Engineer: A lone tyrosine sits among the glutamates and nonpolar side chains of this helical site. It belongs to a DUF6124 family protein from Pseudomonas, possibly just one domain of it.

The target sequence is: MYLPRQKNSSVRAGLSTEEALSNACEMLESAAVSAYDCTEYLEGSSRKQVMAVVQLFEMAQLLVEAALHRECPAA

The starting nanobody is: EVQLVESGGGLVQAGESLRLSCAASGSSFRAFYMGWYRQPPGKQREGVAAIQRRGSTQYAESVKGRFAISKANAKNTVYLQMNSLRPEDTAVYYCKVFQNGVEYWGQGTQVTVSS

Co-folded model of the target and the binder:
């Protein structure tokens, strides 16, 4: 008797999925903060371009948070 | 559309404390960045404190250890606890929220610290 997929499933894969999403969320926030801080030194179209990048990071963070919520509703 | 209302300003003596509130109304509050700025009399607006969506905070060096930013997501509110106030903290305090690619500003609340 063996638990082929269960052994690999107990591989902490669920743990790994939650950790990966949480880490991605932190990375996205850090990138967005860095980019947003740069807008303080920008004007005109350059500022608008970087603001659009920050918005993409913001949206990506929200998508990752939604995935995290489905994976771990309590947290 | 997010509308911001600051409150909690006033006149206090040096060494006292104040707590500012910034309540967001309108759409669901999902701010990526929430921060407090201040404009001292006759000077340019400067950043004071910020809190990120996941709770990380940043402070201007001049207020570090005396001011604390926090938020209550369920109440759509960000706070600034200002302790050990000094006359140089006198300014109009504004909150800023960045959400969905848009910067929103409150109208400001006056803080005056007398010696």
């Amino acid at each position: 008797m063996y638990l082929p997929r269960q052994k690999n499933s107990s591989v902490r894969a669920g743990l790994s999925t939650e950790e990966a999403l949480s880490n991605a969320c932190e990375m996205l926030e850090s990138a967005a903060v860095s980019a947003y801080d740069c807008t303080e030194y920008l004007e005109g179209s350059s500022r608008k371009q970087v603001m659009a990048v920050v918005q993409l990071f913001e949206m990506a963070q929200l998508l990752v948070e939604a995935a995290l919520h489905r994976e771990c509703p309590a947290a | 559309e997010v509308q911001l209302v600051e409150s909690g300003g006033g006149l206090v003596q040096a060494g006292e404390s104040l707590r500012l509130s910034c309540a967001a109304s309108g759409s669901s509050f999902r701010a990526f960045y929430m921060g407090w700025y201040r404009q001292p009399p006759g000077k340019q607006r400067e950043g004071v404190a910020a809190i990120q969506r996941r709770g990380s905070t940043q402070y201007a060096e001049s207020v570090k250890g005396r001011f604390a930013i926090s938020k209550a997501n369920a109440k759509n509110t960000v706070y600034l606890q200002m302790n050990s106030l000094r006359p140089e903290d006198t300014a109009v305090y504004y909150c800023k929220v960045f959400q969905n690619g848009v910067e929103y500003w409150g109208q400001g609340t006056q803080v005056t610290v007398s010696s």

Analyst: That is target Y36. Numbering runs sequentially along each chain, with no antibody scheme. All structures and outcomes here are model predictions, so experiments might show something different.

Engineer: What do R30->Y in CDR1 and N100->H in CDR3 do?

Analyst: They are predicted to be neutral, so the parent sequence stays. R30 only grazes target E58 and L62, and tyrosine finds no steady partner. Position 100 hydrogen-bonds to target E58 through its backbone, which histidine preserves.

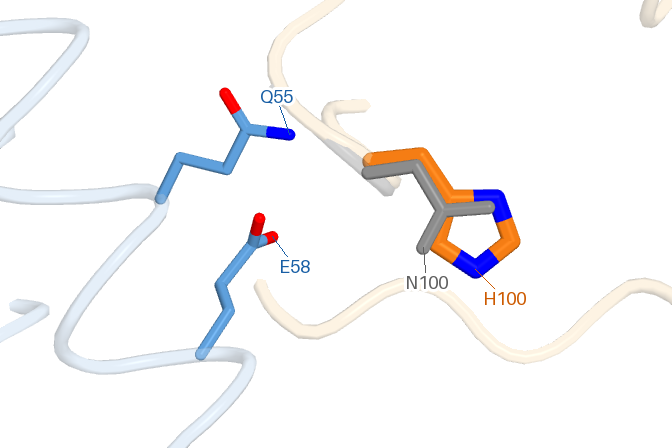
N100->H near target Q55 and E58, with the old side chain gray, the new one orange and target residues blue. Dashes in these pictures mark polar contacts in a single prediction; the text follows the consensus of the predictions, so the two can differ.

Engineer: And G101->R in CDR3?

Analyst: Predicted binding is unchanged. Arginine packs against target A52 and Q55 and hydrogen-bonds to Q55, but the nanobody loses backbone bonds to target E58 and E29. The gains and losses may cancel.

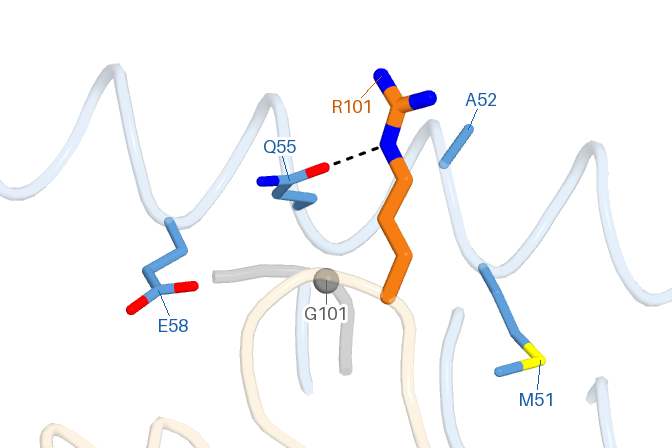
G101->R beside target M51, A52, Q55 and E58.

Engineer: How about Y33->S in CDR1 with Q52->F in CDR2?

Analyst: The design ranks about level and isn't kept. Serine gives up most of the packing on target Y36, while phenylalanine keeps target V33 but leaves E29. New hydrogen bonds to target E40 and E29 may offset the losses.

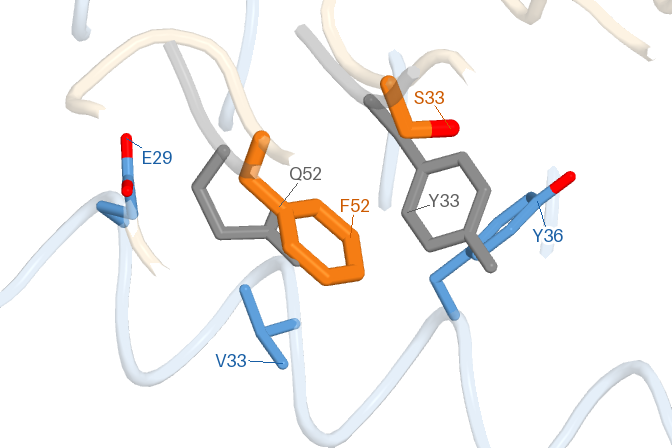
Y33->S and Q52->F with target E29, V33 and Y36.

Engineer: What about F32->V in CDR1 with R53->Q in CDR2?

Analyst: This pair is also predicted to be neutral. Valine covers the same patch as phenylalanine: target A32, V33, V54 and E58. Glutamine rests against target E29, losing the backbone bond there and the salt bridge to E65.

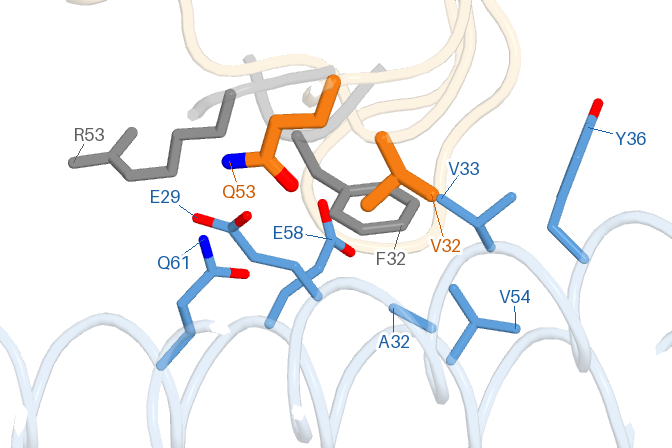
F32->V and R53->Q near target E29, A32, V33, V54 and E58.

Engineer: Take F98->L and N100->L, both in CDR3.

Analyst: Predicted binding is improved, and this becomes the parent sequence. L98 keeps target Y36 but releases M51 and V54, while the L100 backbone bonds to target Q55 as well as E58. The loop may settle better, though neither mutation can be credited alone.

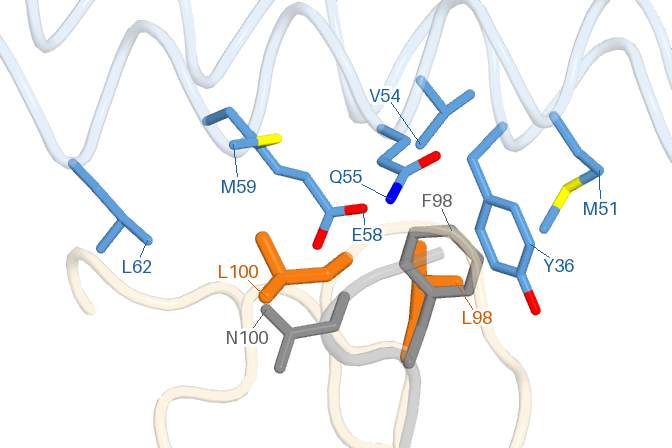
F98->L and N100->L among target Y36, M51, V54, Q55 and E58.

Engineer: From there, F32->N with L100->Y?

Analyst: The design ranks worse. F32, which in this parent packs on target E58, Q61 and L62, gives way to an asparagine hydrogen-bonding to E58 and Q61. Tyrosine reaches target L62 but loses the backbone bond to Q55. Lost nonpolar packing at 32 may contribute.

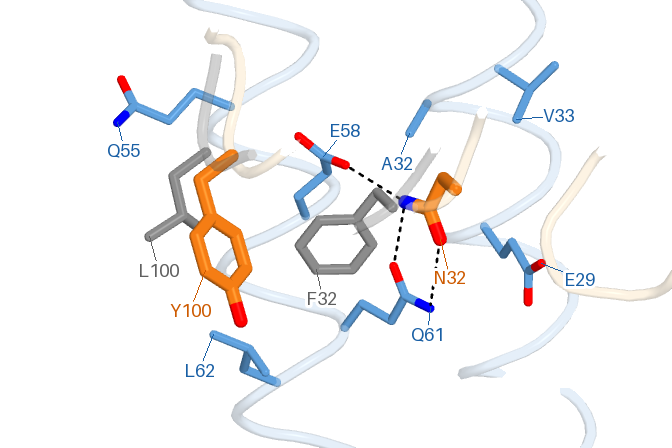
F32->N and L100->Y near target Q55, E58, Q61 and L62.

Engineer: And L100->Y alone?

Analyst: It is predicted to be deleterious. The backbone bonds to target Q55 and E58 survive and the ring adds packing on L62, so the contacts don't explain the drop.

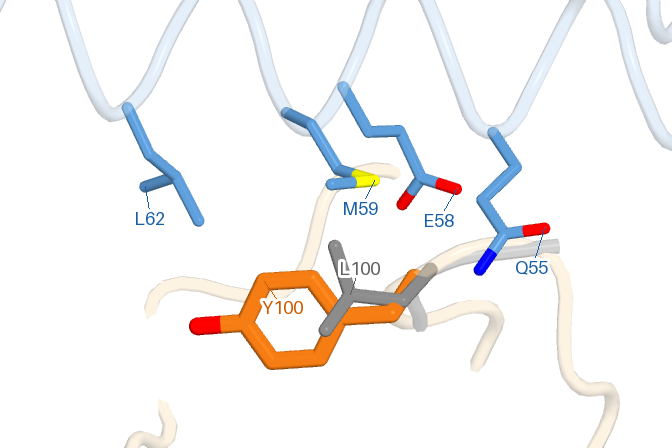
L100->Y beside target Q55, E58, M59 and L62.

Engineer: What does F32->K do?

Analyst: The modelled interaction gets weaker. Lysine lies against target E29 and E58 and hydrogen-bonds to Q61, but forms no salt bridge. Binder R53 and R54 also lose their backbone bonds to E29, so a charge here may unsettle CDR2.

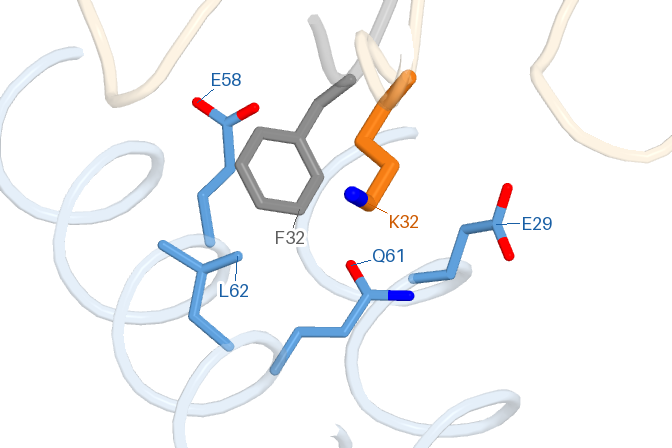
F32->K with target E29, E58, Q61 and L62.

Engineer: How do Q58->L in CDR2 and E103->V in CDR3 fare?

Analyst: They rank far worse, with no reliable placement of the nanobody. Binder Q58 only brushes the target, whereas E103 hydrogen-bonds to target Y36, packs on Y36 and M51, and forms a salt bridge with R47. Valine can't supply those polar bonds, making it the likelier cause.

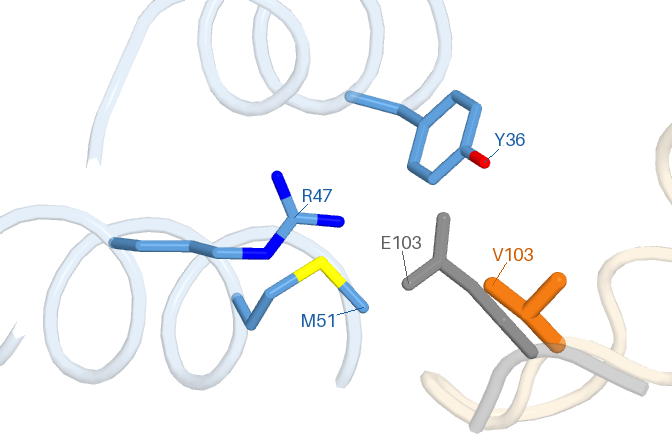
E103->V near target Y36, R47 and M51.

Engineer: And R53->L with L98->K?

Analyst: Predicted binding is sharply reduced, and the pose is uncertain. The pair removes the charge that pairs with target E65 and puts a charge where leucine packs on target Y36. Either could matter, although the earlier design with Q53 tolerates losing that salt bridge.

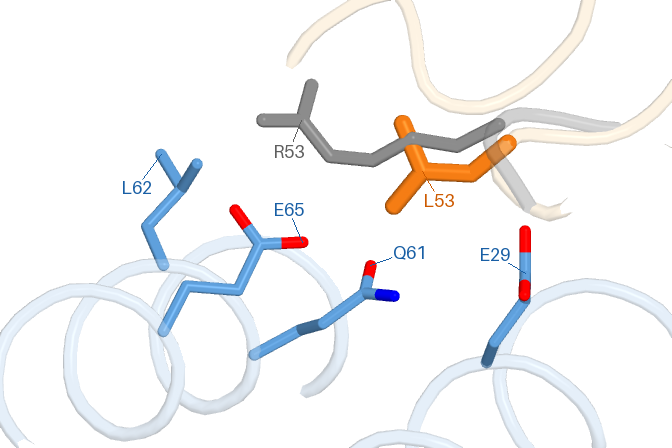
R53->L, laid onto the earlier design's pose, near target E29, Q61, L62 and E65.

Engineer: What about E103->Y by itself?

Analyst: It is predicted to destabilize the complex severely, leaving no dependable pose. Tyrosine can hydrogen-bond but has no negative charge for target R47. Together with the valine design, this suggests the position needs its carboxylate.

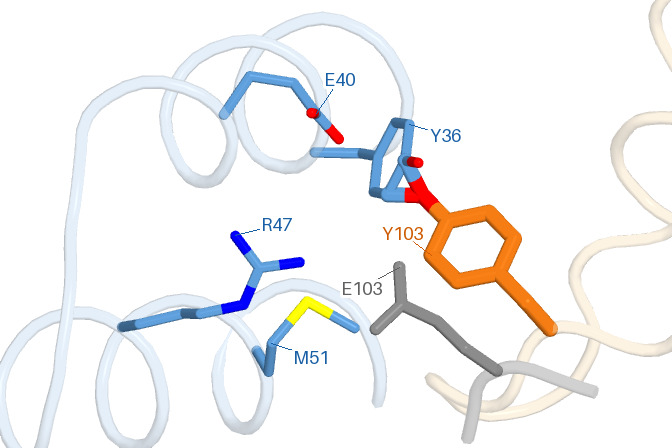
E103->Y with target Y36, E40, R47 and M51.

Engineer: Next, Y33->F with G101->L?

Analyst: The modelled interaction gets much weaker, with no trustworthy pose. Y33 packs on target V33 and Y36, and phenylalanine removes only its hydroxyl. Replacing the glycine whose backbone bonds to target E58 seems more disruptive, but the pair doesn't separate them.

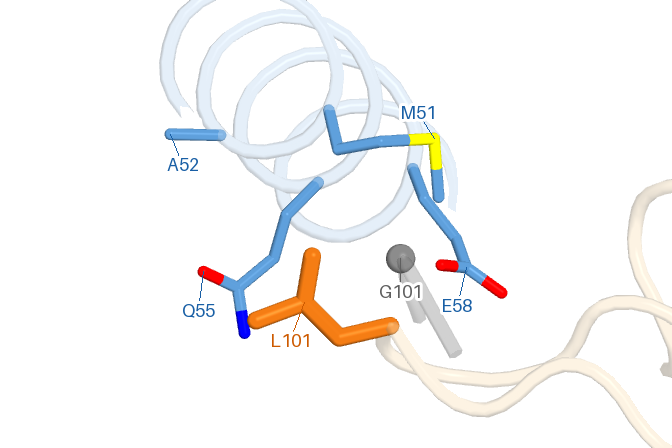
G101->L near target M51, A52, Q55 and E58.

Engineer: How does L98->W do?

Analyst: It ranks worse, and its placement is unresolved. Leucine packs on target Y36, as the original phenylalanine does, so the larger indole may be too bulky.

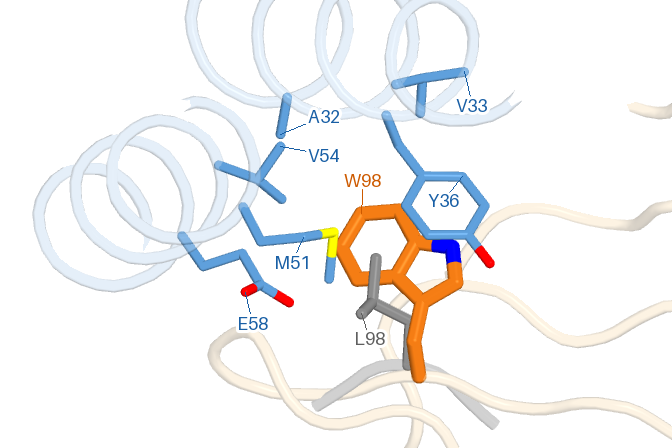
L98->W among target A32, V33, Y36, M51, V54 and E58.

Engineer: And G101->T?

Analyst: It is predicted to be strongly deleterious, with no convincing pose. A branched side chain may hinder the backbone shape that reaches target E58. Arginine is tolerated in the starting nanobody, so the restriction may depend on the side chain or the surrounding loop.

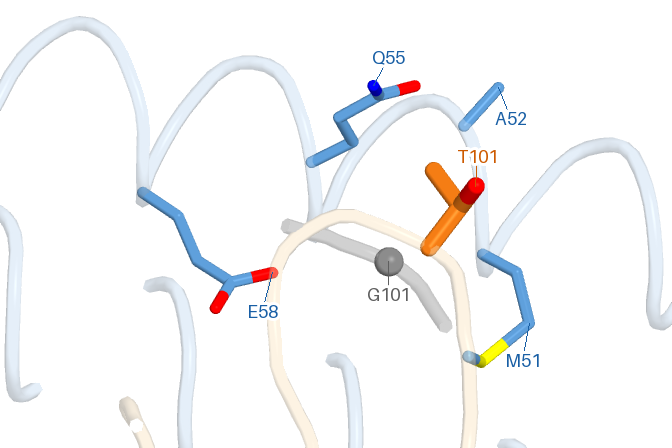
G101->T, laid onto the earlier design's pose, near target M51, A52, Q55 and E58.

Engineer: What happens with R54->E in CDR2 plus L100->Y?

Analyst: Predicted binding is reduced. A salt bridge to target E29 becomes a close approach of like charges, and packing on target C25 disappears. Tyrosine adds packing on target E58, M59 and L62, but it ranks worse alone too, so repulsion may not be the cause.

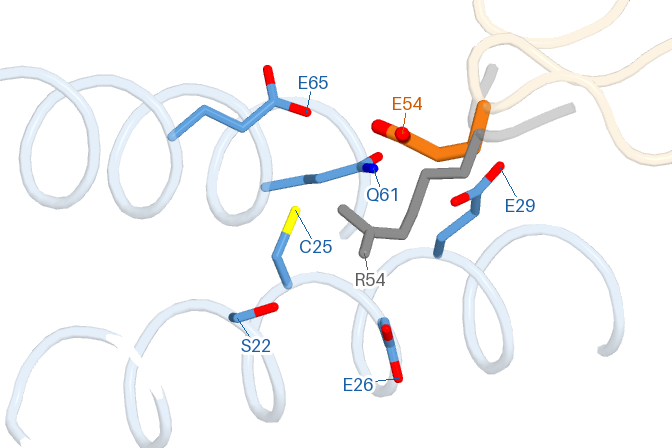
R54->E near target C25, E26 and E29.

Engineer: How about F32->L?

Analyst: It is predicted to stabilize the complex and joins the parent sequence. The side chain leaves target Q61 and L62 for E29, A32 and V33, keeping E58. Binder R30 now reaches target L62 and E65, and R53 bonds to Q61. Leucine seems to suit the nonpolar patch while making room for those arginines.

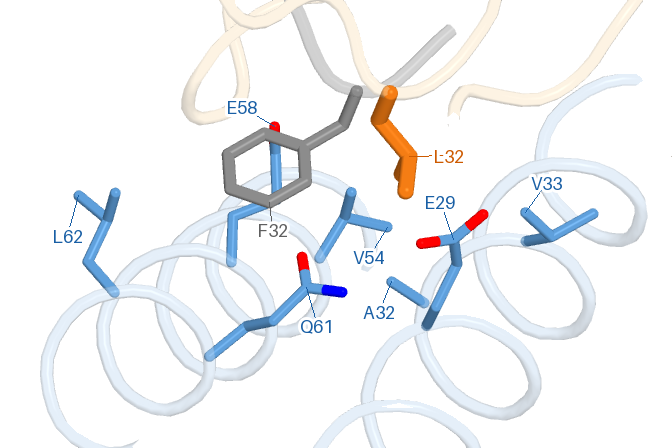
F32->L among target E29, A32, V33, E58, Q61 and L62.

Engineer: On that parent, Y33->I with R54->G?

Analyst: The design ranks better, and both mutations carry forward. Isoleucine keeps the packing on target Y36, while glycine gives up the packing on target E26 and the bonds to E29. Binder R53 now packs on E29 and R30 hydrogen-bonds to target Q61. That rearrangement may help, but neither mutation is isolated.

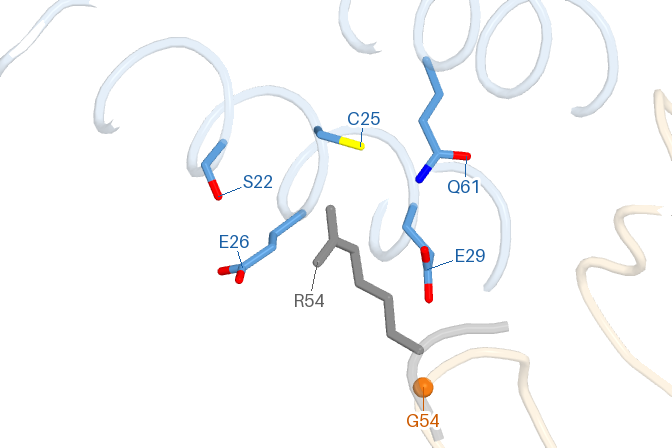
R54->G near target E26, E29 and Q61.

Engineer: What about R30->F with L98->G?

Analyst: Predicted binding is greatly reduced. Phenylalanine keeps target L62 but loses the bonds to Q61 and E65, and glycine hardly reaches target Y36. Binder R53 also trades target E29, E58 and Q61 for E65. Both ends of the interface change, so either mutation could be responsible.

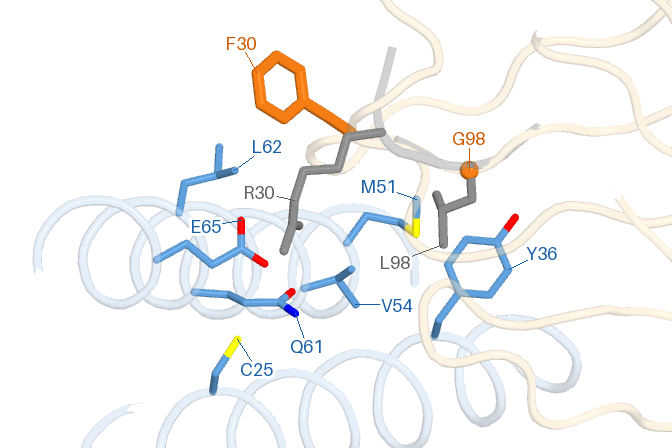
R30->F and L98->G with target Y36, Q61, L62 and E65.

Engineer: And I33->V?

Analyst: It is predicted to be neutral, so isoleucine stays. Valine still packs on target Y36, suggesting the extra carbon adds little.

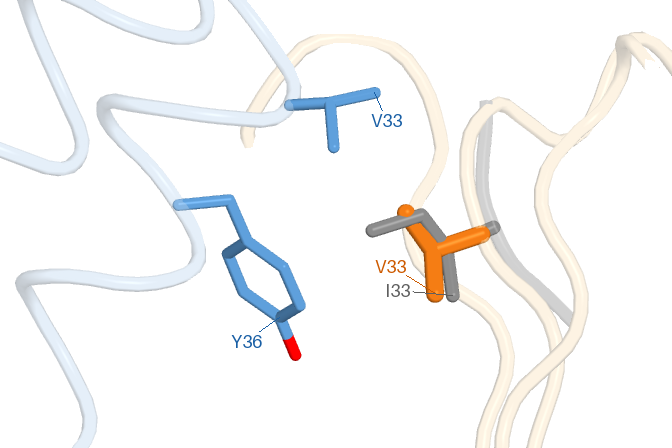
I33->V beside target V33 and Y36.

Engineer: Which design comes out best overall?

Analyst: The one carrying F32->L, Y33->I, R54->G, F98->L and N100->L. It ranks far better than the start, and its predicted interface is moderately confident.

Its sequence is: EVQLVESGGGLVQAGESLRLSCAASGSSFRALIMGWYRQPPGKQREGVAAIQRGGSTQYAESVKGRFAISKANAKNTVYLQMNSLRPEDTAVYYCKVLQLGVEYWGQGTQVTVSS

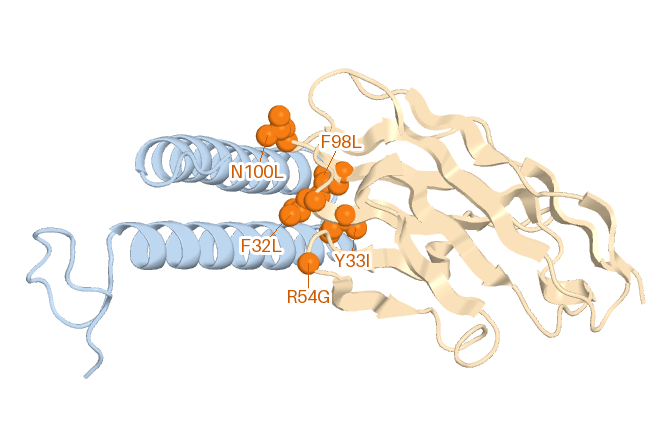
The whole final complex, with the target pale blue, the binder pale orange and side chains that differ from the start as orange spheres.

Engineer: So what does this target want from a binder?

Analyst: The predictions favor surrounding target Y36 with aliphatic side chains, isoleucine or valine at binder 33 and leucine at 98, plus hydrogen bonds from K96 and E103. That glutamate also pairs with target R47. Leucine at binder 32 suits target A32 and V33, while L100 and G101 present their backbone to target E58. In the final design, binder R30 and R53 serve target E29, E58, Q61 and E65, though earlier designs tolerate replacing them, and position 54 can do without a side chain.

The predictions argue against replacing binder E103, and against lysine at 32, tryptophan at 98, tyrosine at 100 or threonine at 101. Asparagine at 32, lysine or glycine at 98 and leucine at 101 are also suspect, though each appears only alongside another mutation.